Single substitutions in a minibinder against a Lactobacillus AraC-like ligand binding domain protein

The target was an AraC-like ligand binding domain protein from Lactobacillus, possibly a single domain of it, with the sequence: MLVDYPAGKRRQGGQADDYLITAISFLEDNFTDPACTISELCQQLGLSRSYIYNLFRNKTERSPQQFLTQLRMDQAKELLASSDLTVQAIAHSVGYNDSFTFSKAFKRYQGLSPKSWRQIKNDGN

The starting design was a 92-residue minibinder with the sequence: PAEVIRQIRRLVLRFLRQKRRLYRRMNRAIRAAKRRLERRYGGAENYDDIVAAAEVAIWNAAFEIYKPIRRAFRRELRRLLRELERLLRQQQ

Structure prediction before any mutation:
């Protein structure tokens, strides 16, 4: 998924745009680690939780947690479709501590269980 | 703007090829690891956990290779999209 920033919005929010790029890069590089949380993001950037929330909402119309969940689920979809990893391994590979929690989150996000998603992609590909 | 669009297409195709090659290598490593583990630990009570640990380790290694590839791709794509937007604004 490509994240696109409007180039013309830097006049008053130039530092905010830099923080957003840094925040997204941090999440993109670390989401596979369960220790990667919005609290850890805030700590690493030295920014308050409310500032980070507003930053993501104003620029992406999503909360930072929604963005992190999207990163994890999008990677899981790709691993399910294109790798031989088990569902258990995929859960841990995208930053979940247990496969049950992962499977519930994936079903909520994608509408299908990880197993069913993989079956459909293997059958259609 | 046509040249920039062609550059974006080439960049995306190159990235997709790099990713496909990485996944094929990862999948070969996973299959080889599973064959070895089945021979040594097949039937063990904790076999599924042993396999999952190996799979995660293989993915972690692949992801470390993938990260700089993705970073370079996203950096160059952002540059090209900004250039495209500049050129389109000049047409107004």
């Amino acid at each position: 998924m490509l994240v696109d920033y409007p180039a013309g919005k830097r006049r008053q929010g130039g530092q905010a745009d830099d923080y957003l790029i840094t925040a997204i890069s941090f999440l993109e590089d670390n989401f596979t680690d369960p220790a990667c949380t919005i609290s850890e993001l805030c700590q690493q950037l030295g920014l308050s939780r409310s500032y980070i929330y507003n930053l993501f909402r104003n620029k992406t119309e999503r909360s930072p947690q929604q963005f992190l969940t999207q990163l994890r689920m999008d990677q899981a979809k790709e691993l399910l479709a294109s790798s031989d990893l088990t569902v258990q391994a995929i859960a841990h590979s995208v930053g979940y501590n247990d496969s049950f929690t992962f499977s519930k989150a994936f079903k909520r996000y994608q509408g299908l269980s990880p197993k069913s998603w993989r079956q459909i992609k293997n059958d259609g590909n | 703007p046509a040249e920039v669009i062609r550059q974006i297409r080439r960049l995306v195709l190159r990235f997709l090829r790099q990713k496909r090659r990485l996944y094929r290598r990862m999948n070969r490593a996973i299959r080889a690891a599973k064959r070895r583990l089945e021979r040594r630990y097949g039937g063990a009570e904790n076999y599924d956990d042993i396999v999952a640990a190996a799979e995660v380790a293989i993915w972690n290694a692949a992801f470390e290779i993938y990260k700089p590839i993705r970073r370079a791709f996203r950096r160059e794509l952002r540059r090209l999209l900004r250039e495209l937007e500049r050129l389109l604004r000049q047409q107004q």

The site comprised two main stretches of the target, Glu28 to Thr32 and Gln75 to Ser93, and combined the nonpolar Phe31, Leu79 and Leu85 with the acidic Glu28, Asp29, Glu78 and Asp84. The binder's first helix lay along the longer stretch, while its second helix spanned both.

The structures and the effect of each substitution were computed predictions, not measurements. Each mutant was made from and compared with the template, meaning the best design up to that point.

1. The mutant with tryptophan in place of Glu55 was predicted to bind far more loosely than the template. This second-helix glutamate had rested against the target's Leu85 and Ala89 and hydrogen-bonded to both the backbone and side chain of Thr86. The mutant could not be placed reliably on the target, plausibly because a bulky indole cannot accept hydrogen bonds as a carboxylate does.

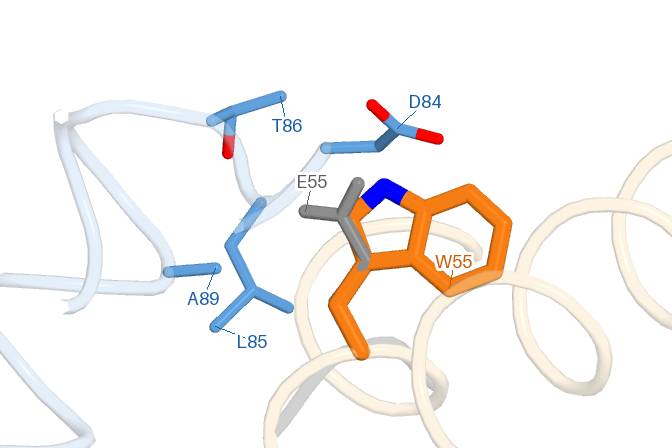
Tryptophan (orange) in place of Glu55 (gray), with the target's Asp84, Leu85, Thr86 and Ala89 in blue. The close-ups each come from a single predicted structure, whose polar contacts are dashed; the text counts only contacts that most of the models share.

2. In a word, the predicted effect of tyrosine in place of Lys34 was neutral. The lysine, on the first helix, had only grazed the target's Asp84, whereas tyrosine hydrogen-bonded to that residue's backbone. The added bond brought no evident benefit, and the template was retained.

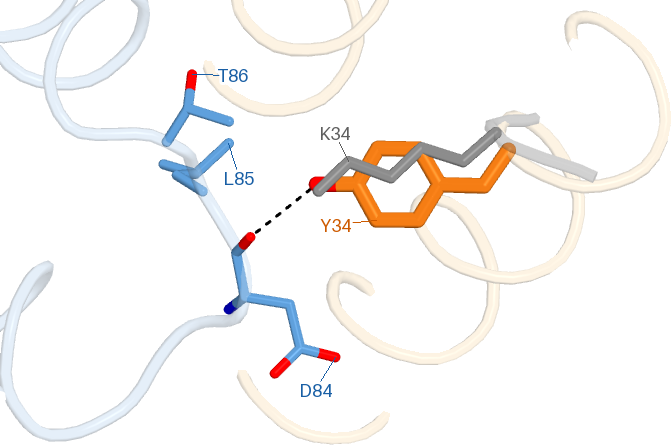
Tyrosine in place of Lys34, beside the target's Asp84, Leu85 and Thr86.

3. With glutamate in place of Arg31, the binder was expected to hold the target more weakly. A salt bridge from the first helix to the target's Asp84 gave way to two neighbouring negative charges, which presumably repelled each other. The binder's Asn27 also lost its packing against Asp84, and its Glu55 lost the bond to the backbone of the target's Thr86.

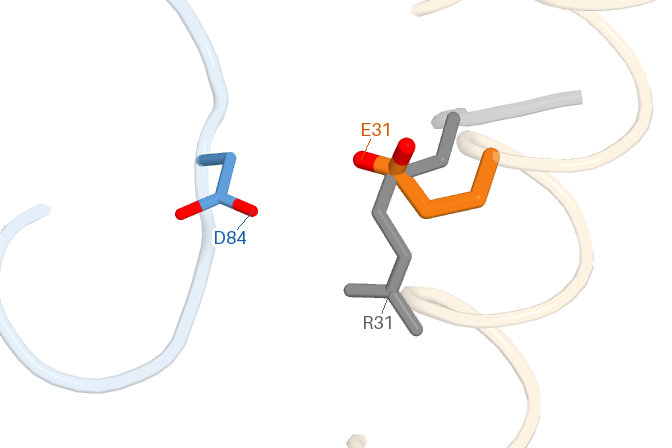
Glutamate in place of Arg31, with the target's Asp84.

4. Histidine in place of Phe63 seemed, as modelled, unfavorable to binding. From the second helix, phenylalanine had lain against the target's Phe31 and Thr32. Histidine kept only Thr32, and the binder's Arg70 lost its salt bridge to the target's Asp29. The smaller, more polar ring was probably a poorer partner for Phe31.

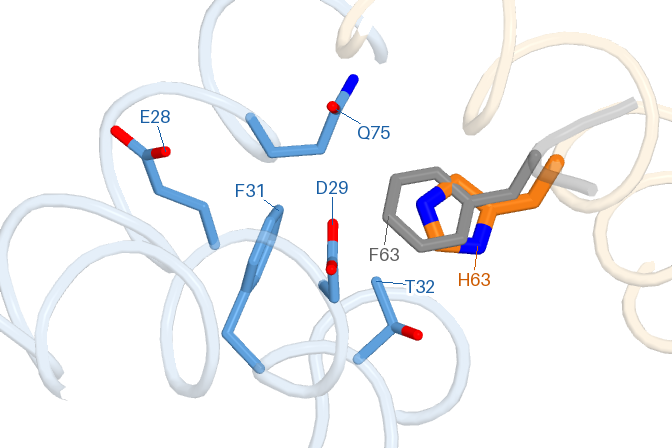
Histidine in place of Phe63, near the target's Asp29, Phe31 and Thr32.

5. The computed effect of glutamate in place of Asp49 was neutral for binding. The aspartate, on the second helix, had hydrogen-bonded to the target's Gln88, while the longer glutamate found no lasting partner. That bond therefore appeared to contribute little, and the template stayed as it was.

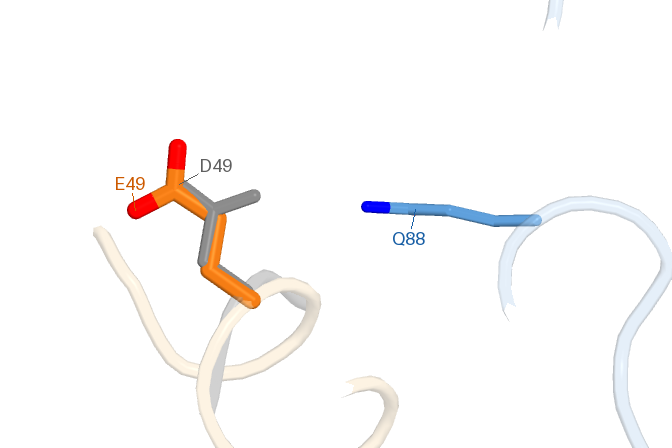
Glutamate in place of Asp49, with the target's Gln88.

6. Were the binder to take serine in place of Tyr23, the predicted result would be a large loss of binding. This first-helix tyrosine had hydrogen-bonded to the target's Gln75 and covered Glu78, Leu79 and Ser82. With serine, no dependable arrangement of the complex emerged. Although serine retains a hydroxyl, it presumably lacked the reach and packing surface supplied by the ring.

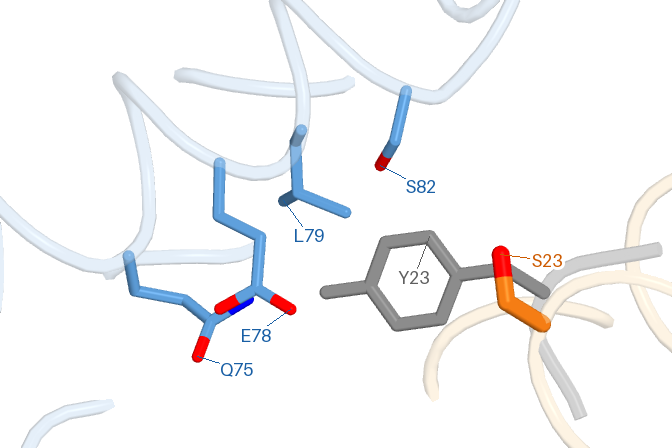
Serine in place of Tyr23, among the target's Gln75, Glu78, Leu79 and Ser82.

7. The mutant with glutamine in place of Trp59 was predicted to be a much looser binder than the template. The second-helix tryptophan had contacted the target's Gln75, Leu79 and Ser93 and hydrogen-bonded to the Ser93 backbone. Glutamine touched Leu79, Leu85 and Ser93 without that bond, and the binder's Tyr23, Asn27 and Ala52 each lost some packing. A flexible polar amide probably suited this leucine-lined surface poorly.

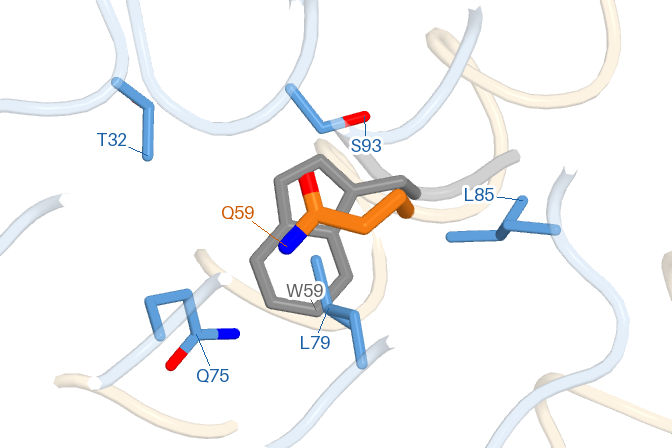
Glutamine in place of Trp59, with the target's Gln75, Leu79, Leu85 and Ser93.

8. Summed up in a word, the prediction for serine in place of Arg74 was better. The second-helix arginine had packed and formed a salt bridge with the target's Glu28, whereas serine made no stable contact. However, the binder's Arg70 exchanged its bond to the Glu28 backbone for a salt bridge with that residue, and its Phe63 and Arg78 gained contact with the target's Asp29 and Ile21, respectively. Removing one arginine may have let its neighbours settle more favorably. This mutant became the template.

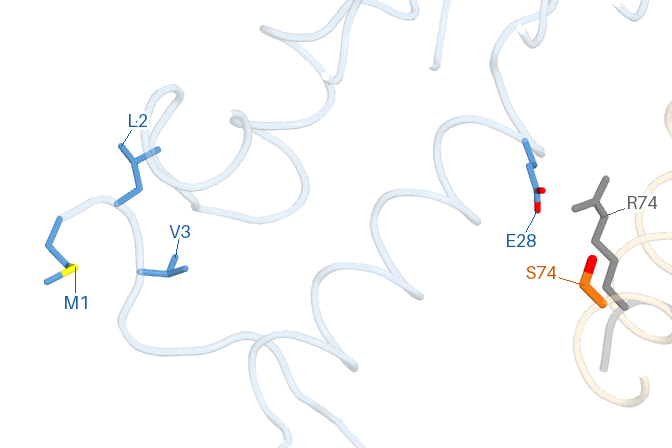
Serine in place of Arg74, with the target's Met1, Leu2, Val3 and Glu28.

9. One would expect the mutant with tryptophan in place of Ile30 to bind far more weakly than the new template. Isoleucine, on the first helix, had sat against the target's Leu85, and the mutant's position on the target was uncertain. Since both side chains are hydrophobic, the likelier difficulty was the size and shape of the indole.

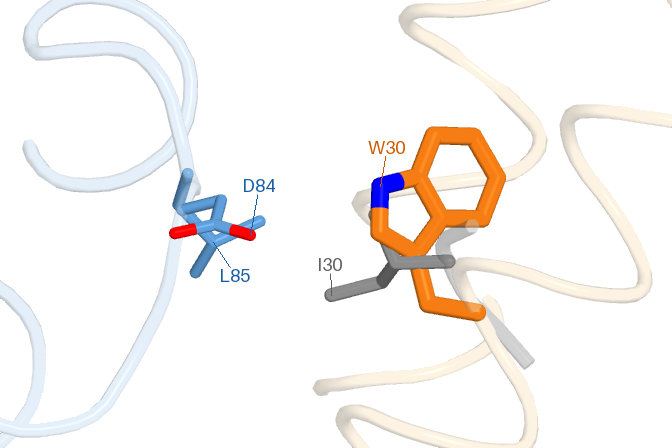
Tryptophan in place of Ile30, beside the target's Asp84 and Leu85.

10. Asparagine in place of Phe63 appeared unfavorable to binding when modelled in the template. The ring had by now been touching the target's Asp29, Phe31 and Thr32, but asparagine scarcely reached Thr32. Nearby basic residues of the binder rearranged, with Arg70 losing and Arg78 gaining a salt bridge to the target's Glu28. Together with the histidine mutant, this suggested a preference for a sizeable nonpolar side chain.

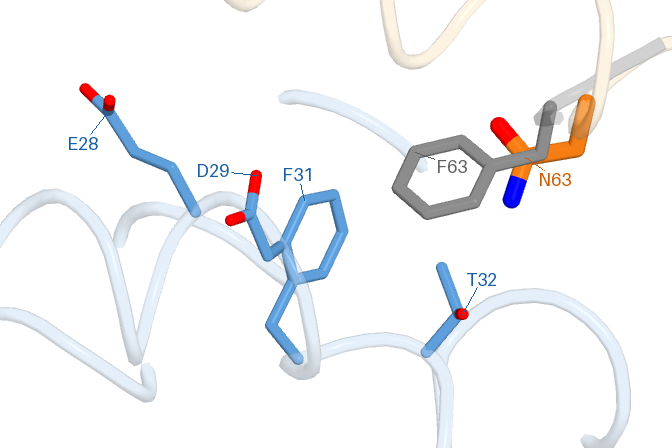
Asparagine in place of Phe63, near the target's Glu28, Asp29, Phe31 and Thr32.

11. For glutamate in place of Asn27, the computed effect on binding was strongly unfavorable. The first-helix asparagine had fitted against the target's Ser83 and Asp84 and hydrogen-bonded to the backbones of Ser82 and Asp84. The mutant yielded no trustworthy complex. Glutamate is longer, lacks the amide's hydrogen-bond donor and would bring negative charge near Asp84, any of which could have been responsible.

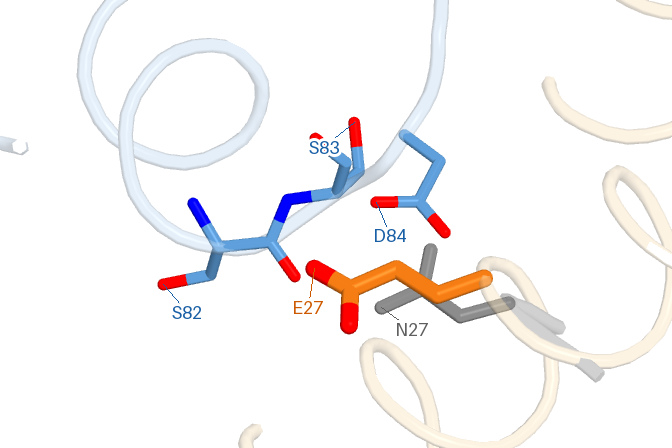
Glutamate in place of Asn27, laid onto the earlier design's pose beside the target's Ser82, Ser83 and Asp84.

12. Were lysine to stand in place of Glu55, a severe loss of binding would be expected. As with tryptophan at this position, the binder could not be docked with confidence. Neither replacement can accept hydrogen bonds from the target's Thr86 through its side chain, so the two results pointed to the carboxylate as an anchor.

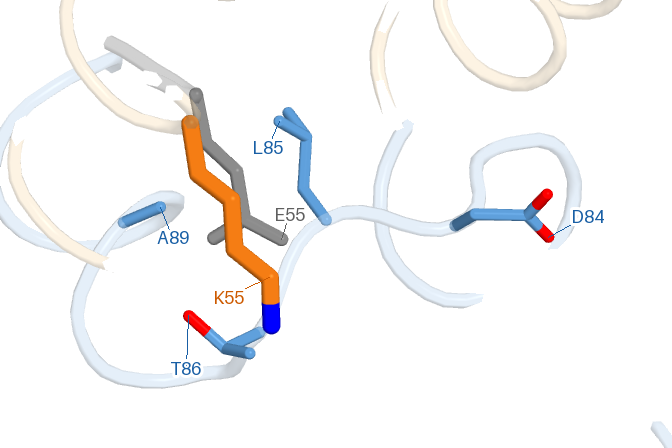
Lysine in place of Glu55, laid onto the earlier design's pose with the target's Leu85, Thr86 and Ala89.

13. The mutant with threonine in place of Met26 was predicted to bind far less tightly than the template. This first-helix methionine had only brushed the target's Leu79 and Ser83, yet without it no convincing binding mode was found. The contacts did not explain so large an effect. Threonine, being short and beta-branched, may have disturbed the helix or the binder's own packing.

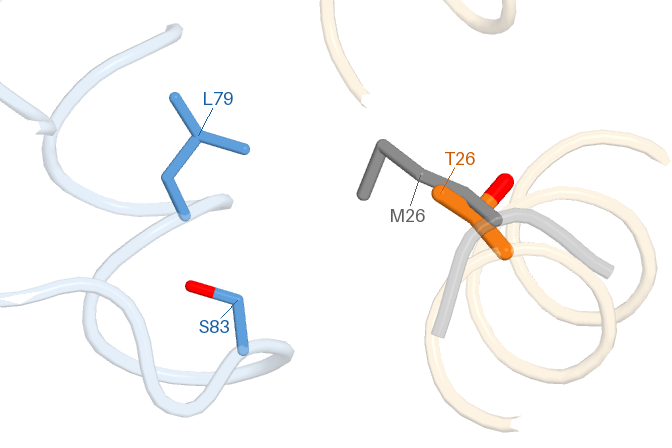
Threonine in place of Met26, with the target's Leu79 and Ser83.

14. Put in one word, the predicted outcome of arginine in place of Lys19 was worse. Arginine preserved the salt bridge from the first helix to the target's Glu78, but not the lysine's packing against it. The binder's Asp49 and Phe63 also lost contact with the target's Gln88 and Asp29, respectively. Side-chain shape, as well as charge, seemed to matter here.

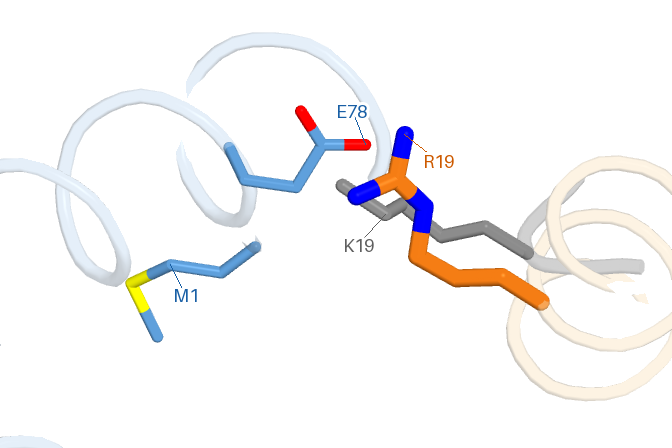
Arginine in place of Lys19, with the target's Met1 and Glu78.

15. With arginine in place of Lys34, the binder was expected to hold the target more tightly. In this template the lysine already hydrogen-bonded to the backbone of the target's Asp84, and arginine did likewise, so the contacts left the gain unexplained. Tyrosine had made such a bond without benefit, which hinted at some advantage particular to the broad, charged guanidinium group. The substitution was carried forward alongside Ser74.

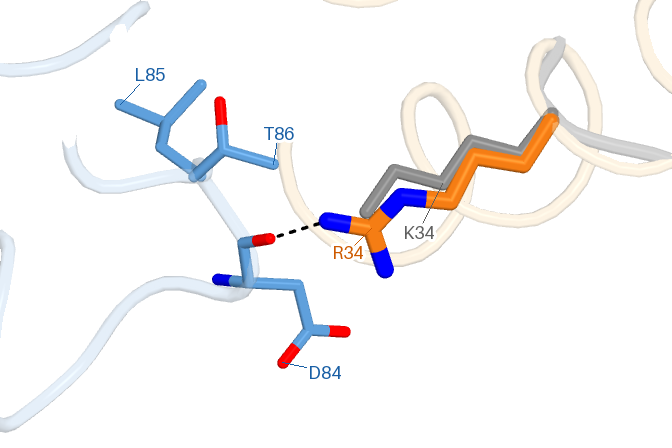
Arginine in place of Lys34, beside the target's Asp84, Leu85 and Thr86.

16. Phenylalanine in place of Trp59 seemed, in the prediction, favorable to binding. It gave up contact with the target's Gln75 and the bond to the Ser93 backbone, but still lay against Leu79 and Ser93 and added Thr32 and Leu85. The binder's Tyr23 also gained contact with the target's Ser83. Because glutamine had reached both leucines and fared badly, a well-fitting nonpolar ring was the probable advantage. This mutant became the template.

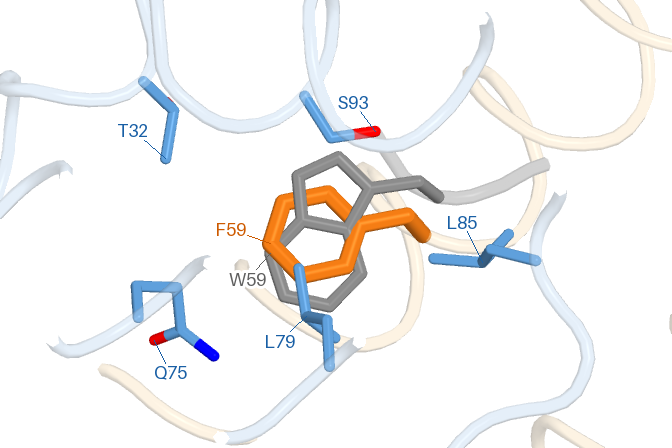
Phenylalanine in place of Trp59, among the target's Thr32, Gln75, Leu79, Leu85 and Ser93.

17. The computed effect of glycine in place of Glu85 was essentially neutral. This glutamate, near the end of the binder's second helix, had made only glancing contact with the target's Arg10, and glycine made none that persisted. The position appeared peripheral, and the substitution was not kept.

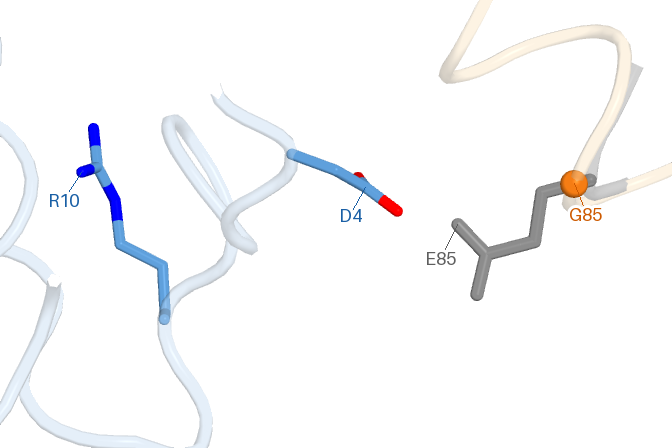
Glycine in place of the binder's Glu85, with the target's Asp4 and Arg10.

The best design overall carried arginine in place of Lys34, phenylalanine in place of Trp59 and serine in place of Arg74. Its interface was modelled with confidence, and it was predicted to bind far better than the starting design.

Its sequence was: PAEVIRQIRRLVLRFLRQKRRLYRRMNRAIRAARRRLERRYGGAENYDDIVAAAEVAIFNAAFEIYKPIRRAFSRELRRLLRELERLLRQQQ

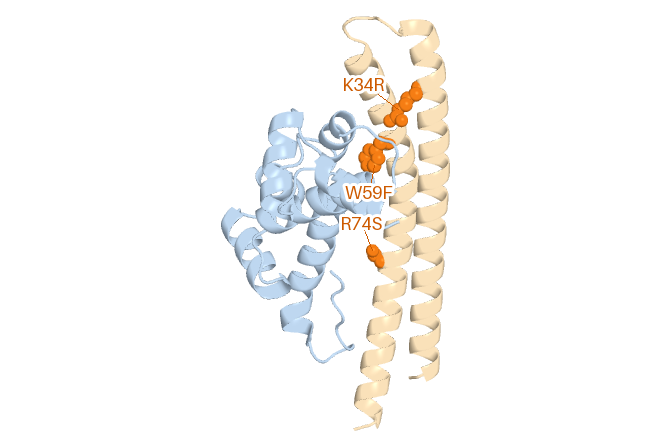
The final complex, with the target in pale blue, the binder in pale orange and the side chains that differ from the start as orange spheres.

Taken together, the predictions favored a binder with closely fitted nonpolar side chains over the target's Leu79, Leu85 and Phe31. These were tyrosine at binder position 23, isoleucine at 30 and phenylalanine at 59 and 63, with methionine retained at 26 despite its marginal contact. Smaller polar residues at 23, 26, 59 and 63 were disfavored, as was the bulk of tryptophan at 30. At 59, fit appeared to count for more than size or a hydrogen bond.

The predictions also favored specific partners for the target's backbone from Ser82 to Thr86, namely the short amide of the binder's Asn27 and the carboxylate of its Glu55. Glutamate at 27 and lysine or tryptophan at 55 were substitutions to avoid. Facing the target's acidic residues, the preferred binder had lysine at 19 and arginine at 31 and 34, with no negative charge at 31; its Lys67, Arg70 and Arg71 engaged the target's Glu28 and Asp29 region but were never varied. Positive charge was not uniformly helpful, however, since serine was preferred to a salt-bridging arginine at 74, while binder positions 49 and 85 seemed indifferent to the substitutions tried.